Engineer: A target tyrosine lies against a methionine, a phenylalanine and an alanine of this 90-residue minibinder. The target is a bacterial HTH marR-type domain-containing protein.

Target sequence: MADKLGSGRHNTIGAWTKRCYLAARAAMEDALRPYGLGATQWYVLYQLVNAGPTRQRDLQRILQVERATLSAVVITLVKKKLVEQIPDGRDQRKKLLRITETGEALWTELPDLARIHSVAFDGLDADDIDVAIRVLRTATERLEQHLGKELS

Starting binder: SREERVEAAKRFLREAYRIFFRYFRRRDRGEADEADLARIAEELRRRARERFGDSPEAEAIVRFVDSVARYGIFAMMDAFAGQIYALERR

Structure prediction before any mutation:
């Protein structure tokens, strides 16, 4: 009864989009905790395994994280000997990040975090999932277009 | 075999991921533009259909390519991981 009058904003698609994202993030952190990894550390390893040596600036862009956050993550990964810095050609100031043998070994032991998607969505009605995807994709497109219109 | 097709599709996805990653590096250096992205996406879709026909494997690859072409570097890692997962679950 009280929810009908005072809590309408708590039950919006925007509110549940945020809650779902945060729950998925928390599940990822929980799955990685036995391995001493954070989610961003995992994404760095994912990029290096799949794309090879990568400059830190390029990681920042693909991961869409703040520069200071990524710098701290990289320092930690290097201290753990999971990642190393190597020269990018002849420019000693430009460094590539590369996964190490130790990092590759750890990577094979990590859980497949795409399973979090399974936990969240397996068994749900396929038609409901299709509708949700359509709605969220459309909303994302509208918001991105709105931001582009303000910039032009 | 089915397993061989899935593994081939995953290799194709990793190659596509690397091609887009190199494109975004070129874009950052001012050496590529939006037309280049469209051209890369069209070529990858064409190669996927030639290699895998009208199959779930080709569809997974095309979904990844379309996501990157539409949403840029922001979508790349998540779209890639999602399609790898989908292929493994088949």

Analyst: All the structures and binding effects we discuss are computed predictions, not laboratory measurements.

Engineer: So if I introduce F to K at position 74 of the binder, does binding go down?

Analyst: Yes, predicted binding drops. F74, on helix 4, rests against target Q64. The mutant has no reliable pose, so the cause is unclear.

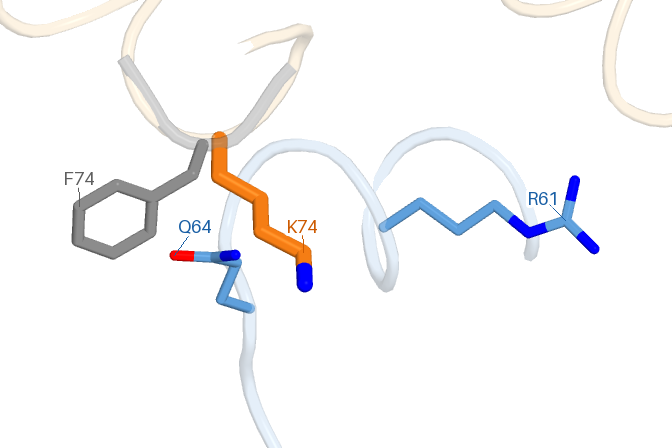
F to K at position 74, overlaid on the parent's pose, with the old side chain gray, the new one orange, and target R61 and Q64 blue. The close-ups each come from a single predicted structure, whose polar contacts are dashed; the description keeps to bonds found in a majority of the models.

Engineer: If the binder carried R to D at position 18, would binding get stronger?

Analyst: No, it is predicted to weaken instead. R18, on helix 1, hydrogen-bonds to the backbone of target N50 and touches A51. Aspartate is shorter and probably cannot replace that bond.

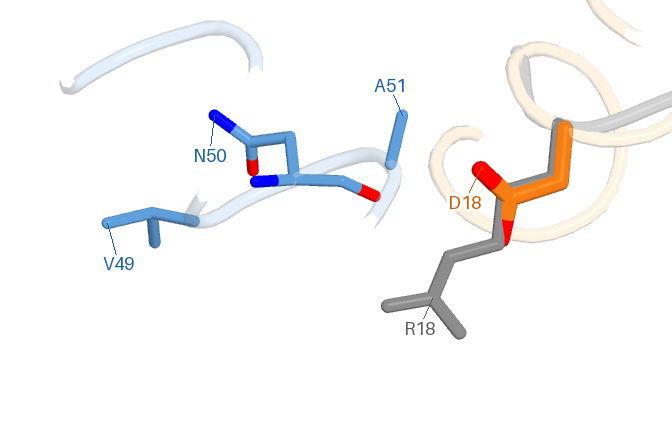
R to D at position 18, overlaid on the parent's pose, with target V49, N50 and A51.

Engineer: Is binding preserved, improved, or reduced following R to P at position 14?

Analyst: Reduced, in the prediction. R14 only grazes target N50, so the likelier cause is proline disturbing helix 1.

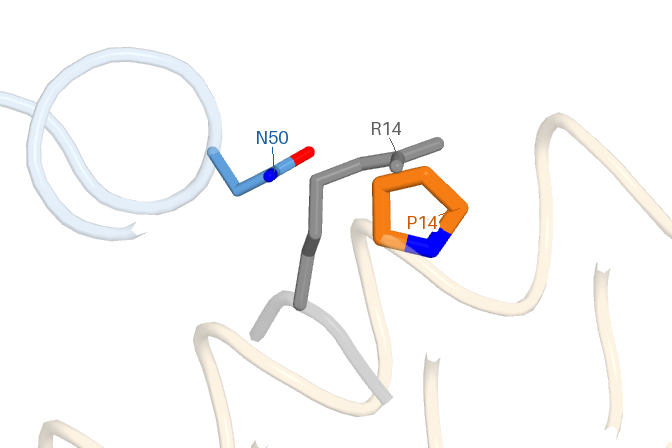
R to P at position 14, with target N50.

Engineer: Does binding survive D to E at position 28 intact?

Analyst: Yes, predicted binding is about the same. Either acid on helix 1 forms a salt bridge with target R61, though glutamate also approaches the negative D58. The parent keeps D28.

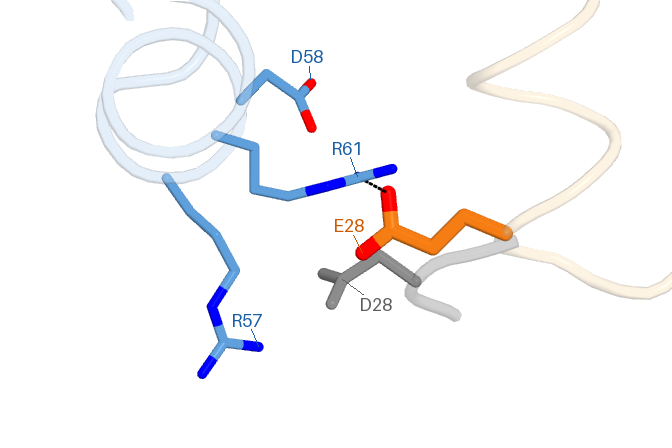
D to E at position 28, with target R57, D58 and R61.

Engineer: And if I introduce D to T at position 28, does binding go down?

Analyst: Yes, it is expected to drop. The mutant's placement is uncertain, but neutral threonine cannot form the salt bridge with target R61. Charge seems to matter more here than exact length.

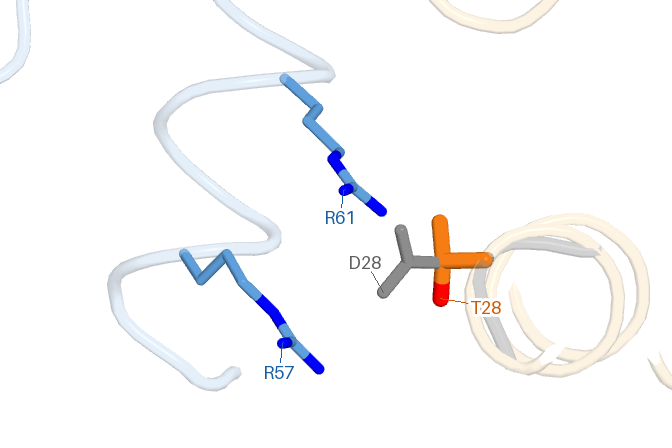
D to T at position 28, overlaid on the parent's pose, with target R57 and R61.

Engineer: Would R to D at position 29 make binding stronger?

Analyst: Yes, it is predicted to get stronger. R29, on helix 1, puts a positive charge beside target R55, and aspartate turns that likely repulsion into a salt bridge. Elsewhere, binder Y71 meets target R137, and binder M77 replaces M76 against target I62. This mutant becomes the parent.

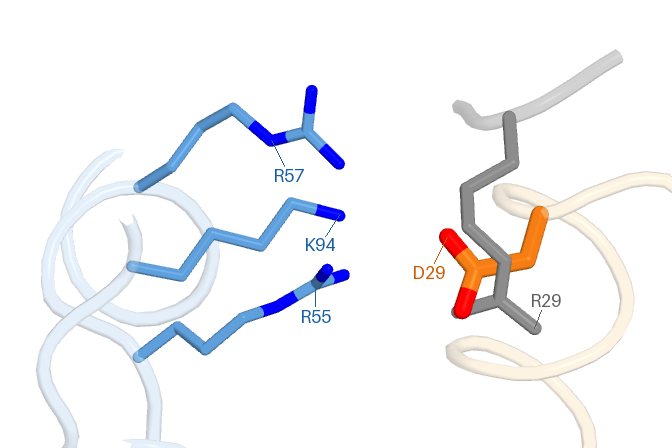
R to D at position 29, with target R55, R57 and K94.

Engineer: Following M to D at position 77, is binding preserved, improved, or reduced?

Analyst: Greatly reduced, as modelled. M77, on helix 4, nestles among target Y43, Y46, Q47, I62 and L63. No dependable pose emerges, but burying a charge in this largely hydrophobic pocket is probably costly.

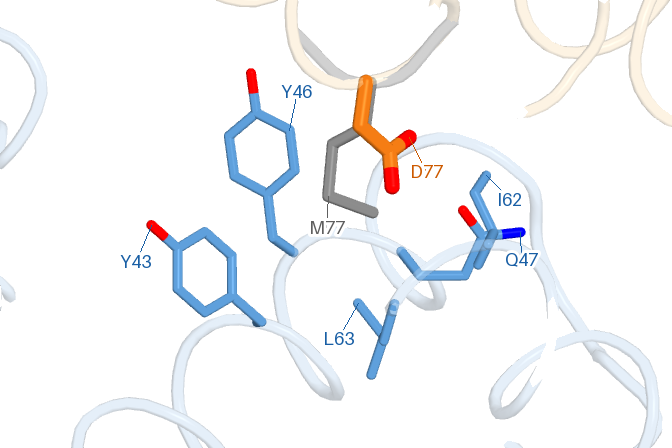
M to D at position 77, overlaid on the parent's pose, with target Y43, Y46, Q47, I62 and L63.

Engineer: Does binding survive F to D at position 74?

Analyst: Yes, it is predicted to stay essentially intact. Aspartate only brushes target Q64, while binder Y17 and R25 gain packing against target Q47 and R55, respectively. The ring seems dispensable here, but this mutation is not carried forward.

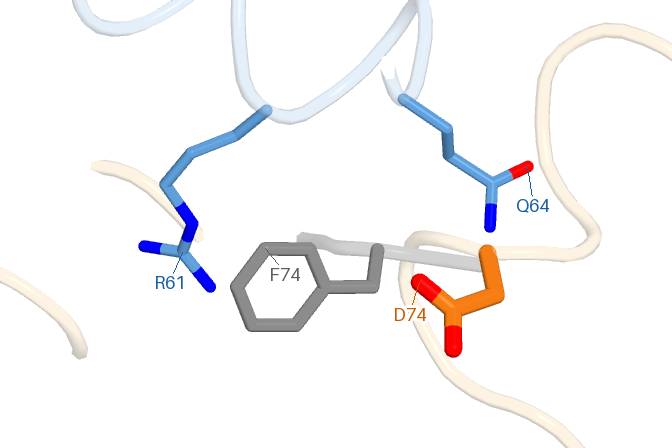
F to D at position 74, with target R61 and Q64.

Engineer: If I introduce M to W at position 77, does binding go down?

Analyst: Yes, computed binding drops sharply. The mutant cannot be placed with confidence. Tryptophan is hydrophobic, but probably too bulky and rigid for the pocket by target Y43 and Y46 that flexible methionine fills.

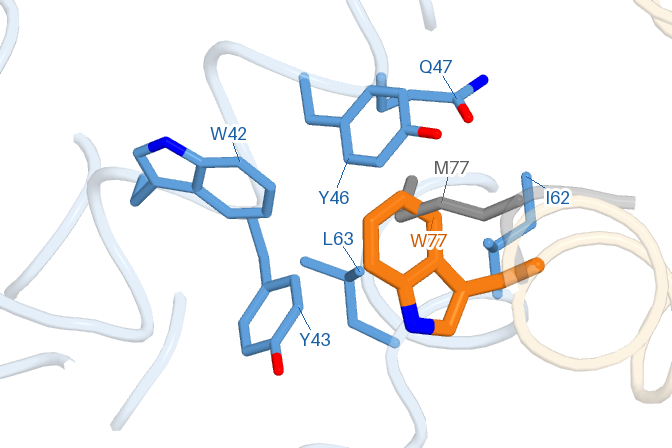
M to W at position 77, with target W42, Y43, Y46, Q47, I62 and L63.

Engineer: If the binder carried R to E at position 18, would it bind more strongly?

Analyst: No, the prediction is weaker binding, with an uncertain pose. Glutamate is longer than aspartate, but neither can donate arginine's hydrogen bond to the backbone of target N50, which may explain both results.

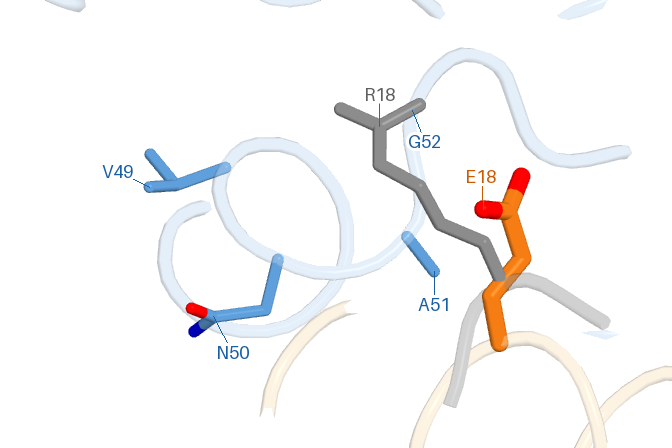
R to E at position 18, with target V49, N50, A51 and G52.

Engineer: Does Y to V at position 17 preserve, improve, or reduce binding?

Analyst: It greatly reduces predicted binding. Y17, on helix 1, hydrogen-bonds to target Q47 and lies against N50 and A51. Valine's contacts are unresolved, but it lacks the reach and the hydroxyl that these interactions appear to need.

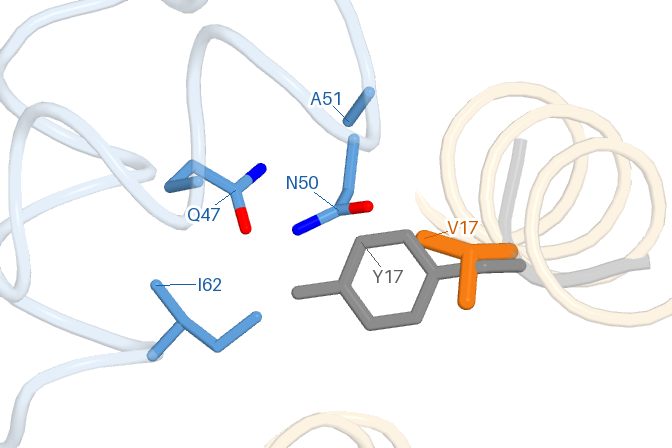
Y to V at position 17, overlaid on the parent's pose, with target Q47, N50, A51 and I62.

Engineer: In the current parent, does binding survive F to K at position 74?

Analyst: Yes, and predicted binding improves greatly. Lysine keeps the contact with target Q64 and adds a salt bridge to E144. Binder Y71 gains a hydrogen bond to target E141 and binder I73 meets target R61, though binder Y85 loses its packing against target S118.

The same mutation fares worse in the starting binder, which differs only at position 29. Perhaps D29 settles the binder so that lysine can reach its partner, but that is an inference. The parent now carries D29 and K74.

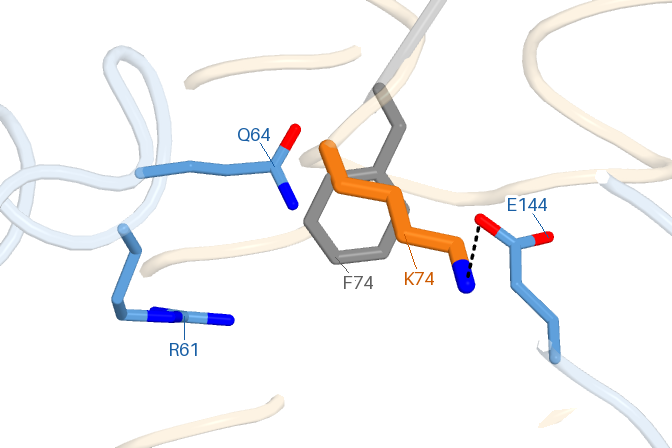
F to K at position 74, with target R61, Q64 and E144.

Engineer: So if I introduce Y to M at position 17, does binding go down?

Analyst: Yes, modelled binding drops. Methionine touches target N50 and A51 but loses the hydrogen bond to Q47, and the bridge from binder D29 to target R55 also disappears. Packing alone seems insufficient here.

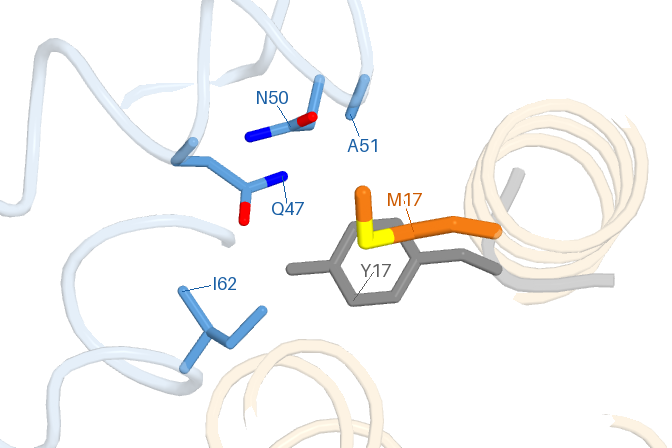
Y to M at position 17, with target Q47, N50, A51 and I62.

Engineer: With S to E at position 67, would binding get stronger?

Analyst: Yes, it is expected to strengthen. S67, on helix 3, has no lasting contact with the target. The longer, negative glutamate forms a salt bridge with target R137, which plausibly explains the gain, and binder M76 returns to target I62. E67 joins the parent.

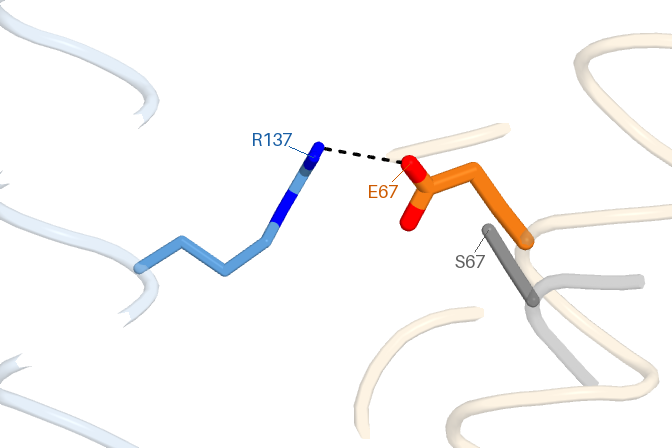
S to E at position 67, with target R137.

Engineer: Is binding preserved, improved, or reduced following G to F at position 72?

Analyst: Predicted binding is greatly reduced. Neither residue makes a consistent target contact, so contacts don't explain it. Glycine may allow the loop before helix 4 a shape that phenylalanine disrupts.

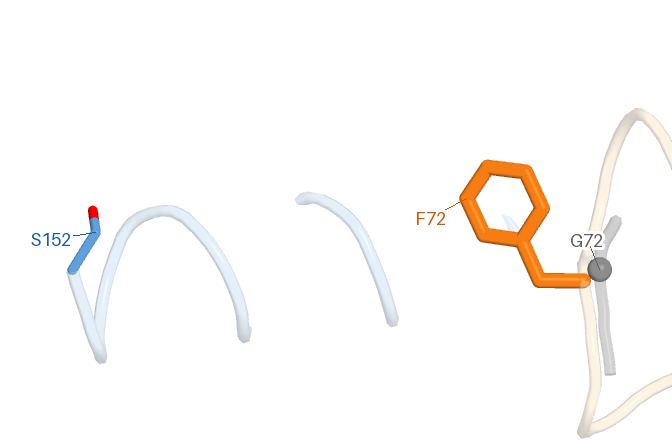
G to F at position 72, with target S152.

Engineer: Does binding survive Y to R at position 17 intact?

Analyst: No, it is predicted to weaken severely, leaving no trustworthy pose. Arginine can donate hydrogen bonds, but presumably cannot mimic a ring that lies against target N50 and A51 while presenting a hydroxyl to Q47.

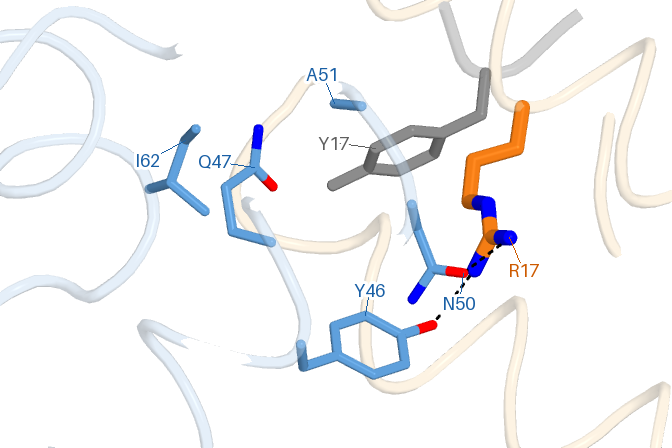
Y to R at position 17, with target Y46, Q47, N50, A51 and I62.

Engineer: Which design ranks highest overall?

Analyst: The one combining R to D at position 29, F to K at position 74 and S to E at position 67. Its predicted binding is far better than the starting binder's, and its interface is modelled with confidence.

Final binder: SREERVEAAKRFLREAYRIFFRYFRRRDDGEADEADLARIAEELRRRARERFGDSPEAEAIVRFVDEVARYGIKAMMDAFAGQIYALERR

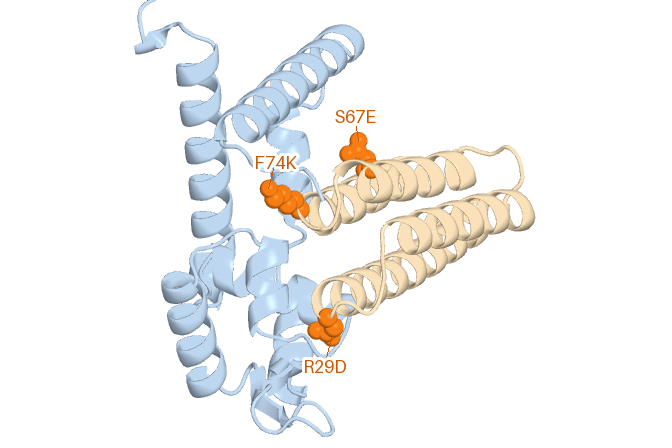
The final complex, with the target pale blue, the binder pale orange, and side chains that differ from the start as orange spheres.

Engineer: What does this target want from a binder?

Analyst: The predictions favor flexible, hydrophobic M77 in the pocket by target Y43 and Y46, the ring and hydroxyl of Y17 by target Q47, and a long hydrogen-bond donor, R18, by target N50.

Around these, they favor complementary charges: acids at binder positions 28, 29 and 67 facing target R61, R55 and R137, respectively, and K74 facing target E144, a benefit seen only with D29 present.

They disfavor an acid or a bulky ring at 77, acids at 18, threonine at 28, and valine, methionine or arginine at 17. Even where the binder has little contact with the target, they argue against proline within helix 1 and a bulky replacement for the loop's G72.